Side-chain changes in a minibinder against a molybdenum cofactor oxidoreductase dimerisation domain-containing protein

The starting design is a helical minibinder of 90 residues that sits mainly against the C-terminal region of its target, a molybdenum cofactor oxidoreductase dimerisation domain-containing protein from an Anaerolineae bacterium. All structures and binding outcomes described here are computed predictions, not measurements.

Target sequence: MAPTSTIVYPEQGALLDDRFVLVWGLAQDGWGVDRVDVSLDGGMTWDAALLGDAARDLLDSLGVPGVPPDDVVWAIQLEAASFHLAIRSRATDLADNSEPLRAPVRATVAHVSYWLPLMLEQR

Starting binder sequence: MRSAEQVADNFMDNLFGEGISEENRKVKLYIIITSPEADAILANQLGFNPDDIAEFKEIARKLLDAKPGELPGIREEVVALIEKIQARQQ

Structure prediction before any mutation:
């Protein structure tokens, strides 16, 4: 059975007020989760998220509430290279089975100094 | 340099394009209408004078409640505004 991951944050359609985008969520697998890879660009590039205690430490340092105590948690901060984000996660278990790709979570970096010049870019 | 048509298309796509939520659109438009920081960006980075800023805010107000059939006309208002700004930069 393939592993699963769920993006808890950001939610679909979110407005993100930081150029460093936090993505976190949960993962599940009967064999144990080896890694969760995260993309902000719809799967063209991927970065490995922190898992377990390391992920919880990051979320605690950022003041994130409501992190489930008993699940495999993953988290990563990535610098946004684009105004519109197509966020995907992909879990891989210890038996090297990878989660099938699903539709991305769409989000926007909403800080006005970032998005307004890009919306009206003349170059 | 992008044409005024290209700039307007990009602006409209960032409000009404695939995957843009109604909430996201409304927040951006509200910030354009109300934020002094947006005014400063328009003036200092994008070449808008005070009349341009006022006109752009009126366009944003129209977009808050625009029906799909109204969007092409409002897009043409953006084109015309960007053309004026680009003409001053020559």
């Amino acid at each position: 059975m393939a592993p699963t991951s769920t993006i808890v944050y950001p939610e679909q359609g979110a407005l993100l007020d930081d150029r460093f985008v936090l993505v976190w969520g949960l993962a599940q697998d009967g064999w144990g989760v080896d890694r969760v890879d995260v993309s902000l660009d719809g799967g063209m590039t991927w970065d490995a998220a922190l898992l377990g205690d390391a992920a919880r430490d990051l979320l605690d340092s950022l003041g994130v509430p409501g992190v489930p105590p008993d699940d495999v948690v993953w988290a990563i901060q990535l610098e946004a290279a684009s105004f519109h984000l197509a966020i995907r996660s992909r879990a891989t278990d210890l038996a090297d089975n990878s989660e099938p790709l699903r539709a991305p979570v769409r989000a926007t970096v909403a800080h006005v100094s970032y998005w307004l010049p890009l919306m009206l870019e003349q170059r | 340099m992008r044409s005024a048509e290209q700039v307007a298309d990009n602006f409209m796509d960032n409000l009404f394009g695939e995957g843009i939520s109604e909430e996201n659109r409304k927040v951006k438009l509200y910030i354009i209408i109300t934020s002094p920081e947006a005014d400063a960006i328009l003036a200092n980075q994008l070449g808008f004078n005070p009349d341009d800023i006022a006109e752009f805010k009126e366009i944003a107000r129209k977009l808050l409640d625009a029906k799909p059939g109204e969007l092409p006309g409002i897009r043409e208002e953006v084109v015309a505004l960007i053309e004026k700004i680009q003409a001053r930069q020559q």

The target presents a largely hydrophobic helical stretch from Val112 to Leu120. Binder residues Val7, Phe11 and Leu15 in helix 1, Ile31 and Ile32 in helix 2, and Ile41, Leu42 and Leu46 in helix 3 gather around it. Binder Asn10 hydrogen-bonds to its backbone, while binder Arg2 and Gln86 hold the target's tail around Gln122. Each variant is made from the best design so far, called the incumbent, and is compared with it. All changes are in the binder.

If the binder undergoes K28F/L46F, its complex with the target is predicted to form about as readily, so the starting design stays. In helix 2, Lys28 touches only target Trp115, whereas phenylalanine also reaches Phe83, Thr108 and Met119. Binder Phe46 keeps the leucine's partners, target Pro117 and Leu120. The binder's N-terminal region loses contacts with target Gln122, which may offset the wider packing.

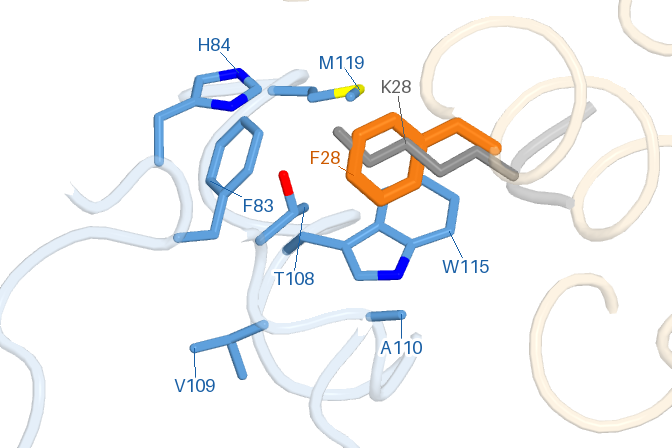
K28F beside target Phe83, Thr108, Trp115 and Met119, with the old side chain in gray, the new one in orange and target residues in blue. Each close-up shows one of several predicted models, with close polar atoms joined by dashes; the text goes by what most predictions agree on, which may be fewer bonds.

For F11W/N14I/E37Y, the predicted call is worse. In the incumbent, binder Phe11 and Asn14 lie against target Met119, and binder Glu37 against target Val112. The variant cannot be placed reliably on the target, so its contacts are unknown. Crowding around that methionine is one possible cause.

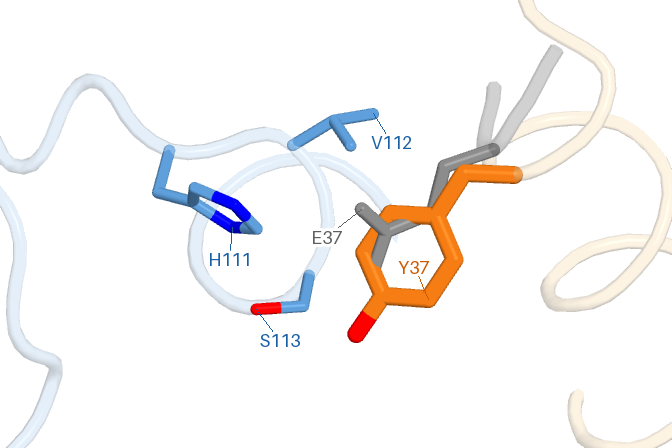
E37Y with target His111, Val112 and Ser113.

Predicted binding after G19W/F56M is on par with that of the incumbent, and neither change is kept. Tryptophan gives binder loop position 19 a new contact with target His84, while methionine in helix 4 takes over the phenylalanine's contact with target Leu120. Binder Arg2 gains a salt bridge to target Glu121, but binder Ile32 leaves target Trp115, so gains and losses may cancel.

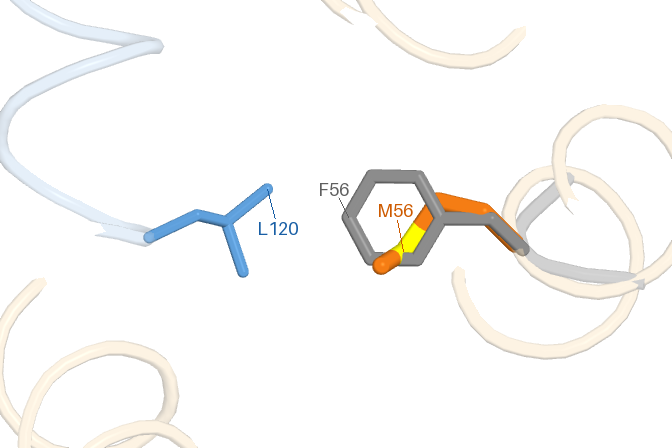
F56M with target Leu120, the old binder overlaid on the new pose.

The F11L/S21D/A38I variant roughly keeps its predicted affinity and is not adopted. In helix 3, Ile38 rests on target Val112 and Ser113, where alanine made little contact. The smaller Leu11, however, only grazes target Trp115, Met119 and Leu120, and Asp21 in the binder's loop scarcely reaches target His84. The whole binder also shifts, making individual effects hard to separate.

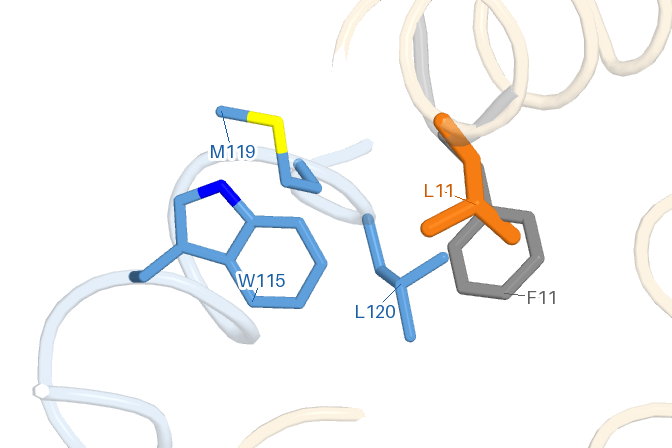
F11L with target Trp115, Met119 and Leu120, the old binder overlaid on the new pose.

According to the model, K28L/S35D likely enhances binding, and this variant becomes the incumbent. Leu28 retains the contact with target Trp115 and adds Ala110, plausibly because an uncharged side chain suits this nonpolar patch. Asp35, in a binder loop, brushes target Val112, and binder Asn14 gains a backbone hydrogen bond with target His84. Either change could account for the improvement.

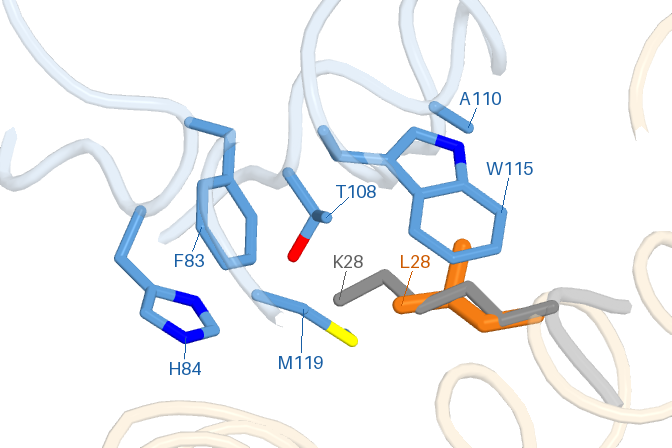
K28L with target Phe83, Ala110, Trp115 and Met119.

Swapped into the incumbent, L28S/I31E severely impairs predicted binding. Both original helix 2 residues lie against target Trp115, with Leu28 also covering target Ala110 and Ile31 covering target Val112. No dependable arrangement emerges for the variant. A small polar group and a carboxylate are probably poor substitutes here, since burying them sheds water without restoring hydrophobic packing.

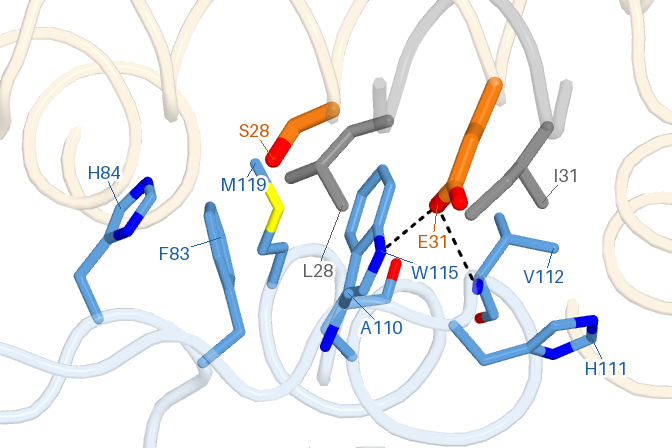
I31E and L28S with target Ala110, Val112 and Trp115.

With N14L/L46W, the complex is expected to form far less readily. Binder Asn14 had combined packing against target Phe83 and Met119 with hydrogen bonding to His84, and a leucine side chain cannot hydrogen-bond. Tryptophan may also be too bulky where binder Leu46 met target Pro117 and Leu120. Both explanations are tentative because the variant's placement is uncertain.

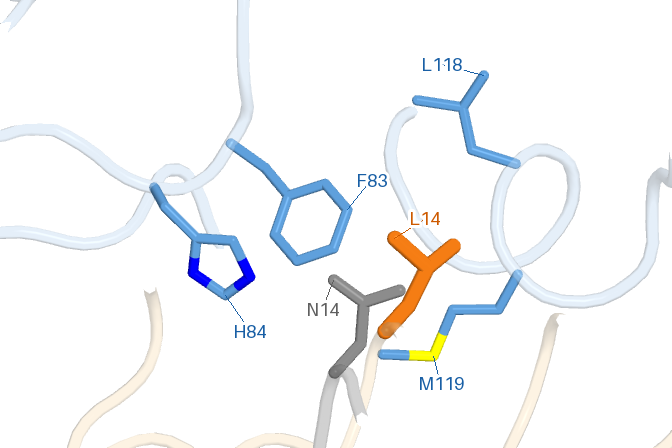
N14L with target Phe83, His84, Leu118 and Met119.

The computed verdict on V7K/N14V is worse, again without a trustworthy structure of the complex. Lysine brings a charge to the helix 1 site that touched target Leu120 and Gln122, and valine removes the amide beside target His84. Isoleucine, leucine and valine at binder position 14 have all accompanied losses, suggesting a preference for asparagine, although none was tested alone.

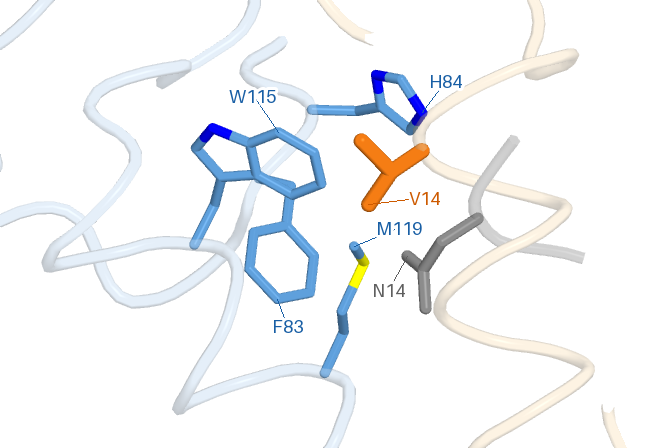
N14V with target Phe83, His84, Trp115 and Met119.

Modelled binding after L28A/E37Y/I41R is much worse than that of the incumbent, and the binder finds no well-defined position. Its Ile41 had spanned target Val112, Ser113, Leu116 and Pro117, a mostly nonpolar surface that probably accommodates arginine poorly. Alanine at position 28 also removes most of the side chain that reached target Trp115. The part played by Tyr37 cannot be separated.

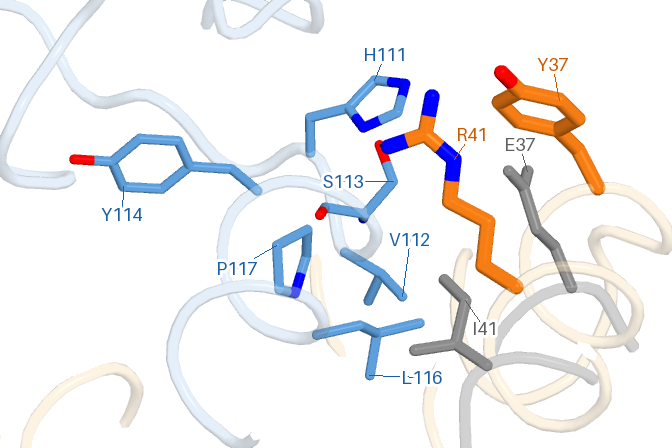
I41R and E37Y with target Val112, Ser113, Leu116 and Pro117.

The G17I/I20F variant gains substantially in predicted affinity and becomes the incumbent. Both changes lie in the loop between binder helices 1 and 2. Ile17 settles against target His84, where glycine had no stable contact, and Phe20 keeps the old isoleucine's contact with that histidine while extending to target Thr108. Fuller coverage of these strand residues appears to outweigh the loss of a hydrogen bond from binder Asn14 to the histidine and of the contact between binder Leu28 and target Ala110.

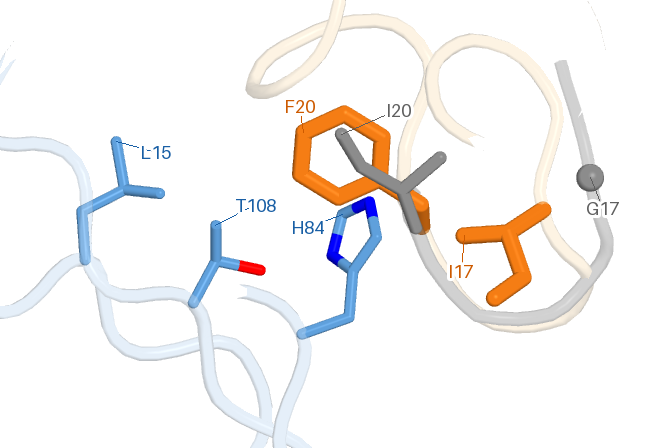
I20F and G17I with target Leu15, His84 and Thr108.

The model suggests that F11I/E37Y has little or no effect on binding, and the incumbent stands. Ile11 still lies against target Met119 and Leu120, though without the backbone hydrogen bond to the methionine, and Tyr37 only skims target Val112. Together with the earlier leucine variant, this implies that binder position 11 need not be aromatic. It also makes E37Y a less likely cause of the earlier losses.

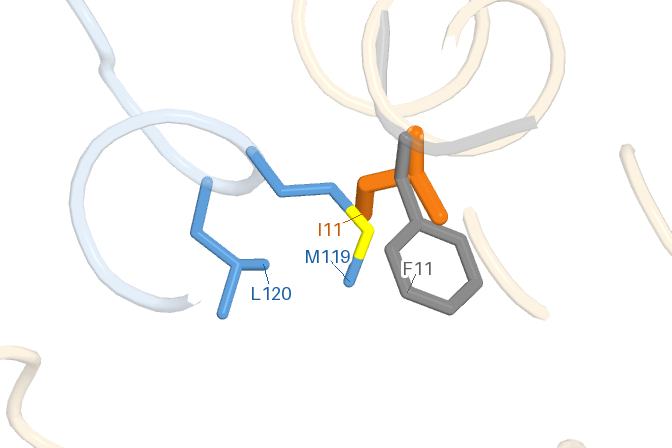
F11I with target Met119 and Leu120.

Introduced into the incumbent, I17E/L28Y sharply weakens predicted binding. Tyr28 nevertheless adds target Phe83, Ala110 and Met119 to its contact with Trp115, and hydrogen-bonds to the backbone of target Val109. Binder Glu17 stays against target His84, but binder Asn14 no longer packs there. The cost of burying a carboxylate or a hydroxyl may exceed the value of the added contacts.

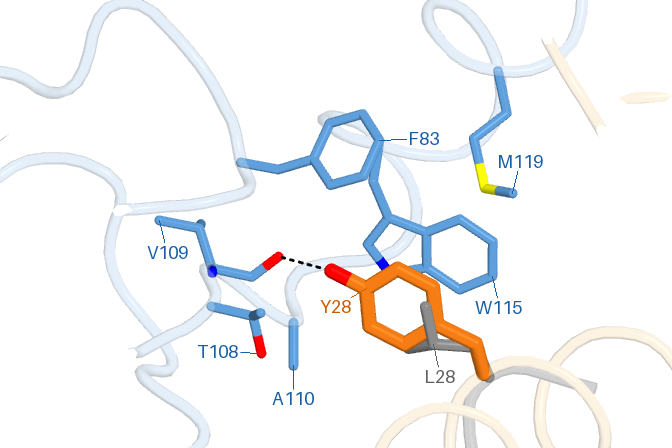
L28Y with target Phe83, Val109, Ala110, Trp115 and Met119.

If the binder takes on F20H/L28M, the complex is predicted to form much less readily. His20 fails to maintain the phenylalanine's contacts with target His84 and Thr108, and binder Phe48 comes away from target Leu120. Met28 keeps target Trp115 and adds Phe83 and Met119, so the more polar ring in the loop is the likelier cause.

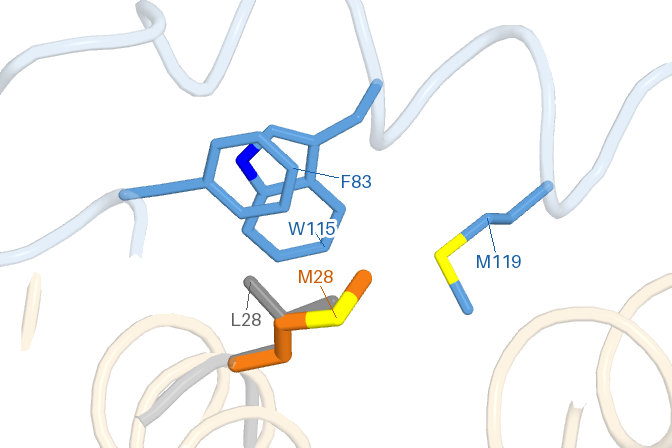
L28M with target Phe83, Trp115 and Met119, the old binder overlaid on the new pose.

For R2K/L28F/F48Y, the predicted call is better, and all three changes are carried forward. Phe28 spreads from target Trp115 across Phe83, Thr108 and Ala110, a patch that seems suited to a nonpolar ring. Lys2 forms a salt bridge with target Glu121 in place of arginine's hydrogen bond to its backbone, while loop residue Tyr48 largely withdraws from target Leu120. Phe28 is a plausible contributor, but it brought no gain alongside L46F in the starting design, so its value may depend on context.

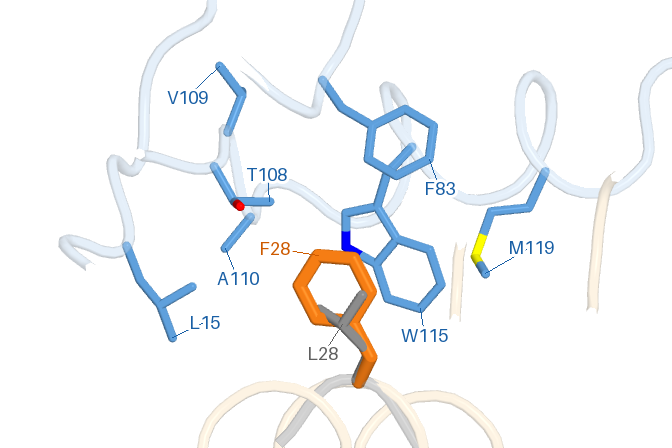
L28F with target Phe83, Thr108, Ala110 and Trp115.

Computed binding after I17A/F20I/F28K falls far below that of the incumbent. Ala17 loses target His84, Ile20 only grazes it and misses target Thr108, and Lys28 retains target Trp115 alone. Binder Asn24 also loses its hydrogen bond to the backbone of target Gly13. Largely undoing these adopted changes supports their joint importance without ranking them.

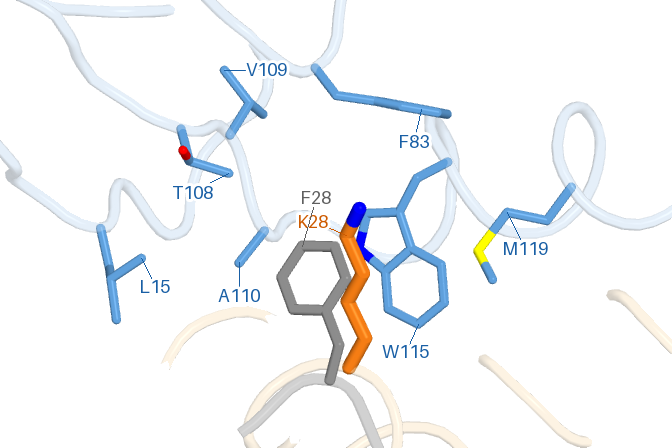
F28K with target Phe83, Thr108, Ala110 and Trp115.

The F20N/V27W variant loses a great deal of predicted affinity. Asn20 still meets target His84 but not Thr108. In helix 2, Val27 had rested on target Leu15, whereas tryptophan lies against target Ala110 and Trp115. Binder Asn24 lets go of target Gly13 and Leu15 as well, so release of this edge of the interface may compound the loss of the phenyl ring.

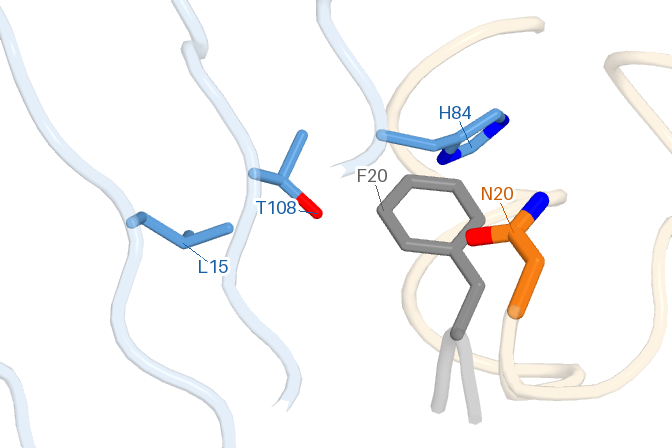
F20N with target Leu15, His84 and Thr108.

By the model's account, I31E/D35I/L42Q likely diminishes binding greatly, leaving no reliable bound arrangement. Binder Ile31 had covered target Val112 and Trp115, and binder Leu42 had covered target Leu116, while Asp35 was marginal. Both variants containing I31E fare very poorly, consistent with a need for nonpolar partners along the target helix, though both carry other changes.

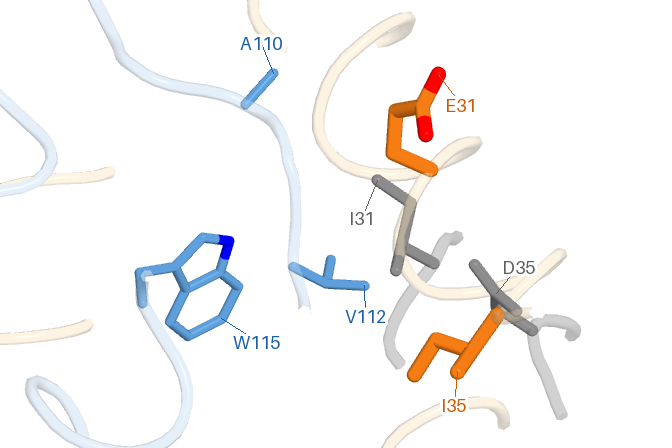
I31E and D35I with target Ala110, Val112 and Trp115.

Placed in the incumbent, N24L/E37V strongly impairs modelled binding. Leu24 in helix 2 still touches target Leu15 but cannot reproduce the asparagine's hydrogen bond to target Gly13, and binder Val27 loses its own contact with target Leu15. Val37 preserves the contact with target Val112, which points toward the missing amide as the more probable cause.

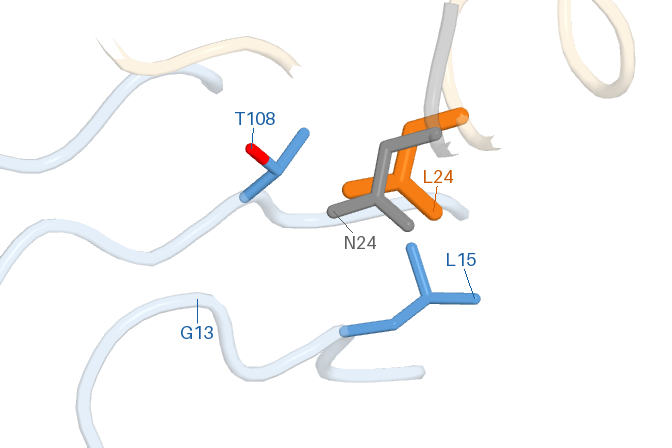
N24L with target Gly13, Leu15 and Thr108.

After K2R/Q86M, the complex is expected to form about as readily, and the incumbent is retained. Arg2 exchanges the salt bridge with target Glu121 for a hydrogen bond to its backbone, keeping the main-chain pairing with target Gln122. In helix 5, Met86 gives up glutamine's hydrogen bond to that same Gln122. Neither lost interaction appears essential.

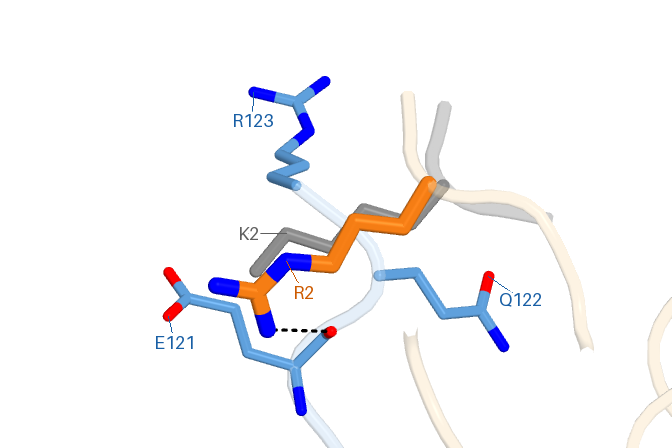
K2R with target Glu121, Gln122 and Arg123.

The best design overall carries R2K/G17I/I20F/K28F/S35D/F48Y. It is predicted to bind far better than the starting design, and its interface is modelled with confidence.

Final binder sequence: MKSAEQVADNFMDNLFIEGFSEENRKVFLYIIITDPEADAILANQLGYNPDDIAEFKEIARKLLDAKPGELPGIREEVVALIEKIQARQQ

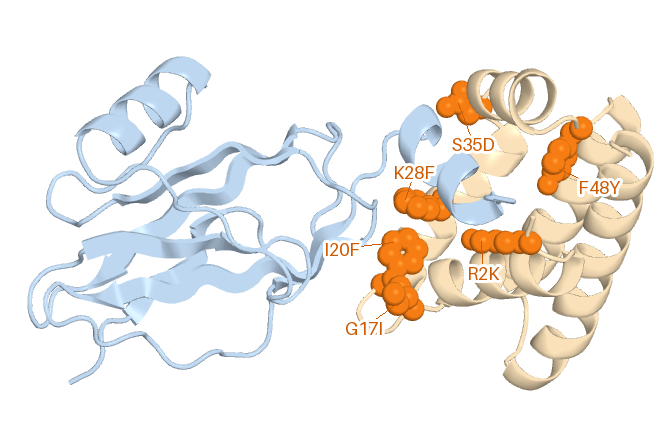
The whole final complex, with the target in pale blue, the binder in pale orange and the side chains that differ from the start as orange spheres.

The predictions favor a binder that surrounds the target helix from Val112 to Leu120 with nonpolar side chains, notably at binder positions 7, 11, 31, 32, 41, 42 and 46. They also favor extending that coverage, with binder Ile17 and Phe20 over target His84, the latter reaching target Thr108, and binder Phe28 against target Phe83, Ala110 and Trp115. Asparagine appears preferable at binder positions 14 and 24, near target His84 and Gly13 respectively. There is more latitude at position 2, which accepts lysine or arginine, at position 11, which accepts phenylalanine, leucine or isoleucine, and at positions 37 and 86.

Because the changes came in groups, these preferences remain inferences. The predictions argue against charges at binder positions 7, 17, 31 and 41, against small or polar replacements at 17, 20 and 28, and against exchanging Asn14 or Asn24 for hydrophobic residues. They favor added nonpolar packing that leaves the neighboring contacts largely in place.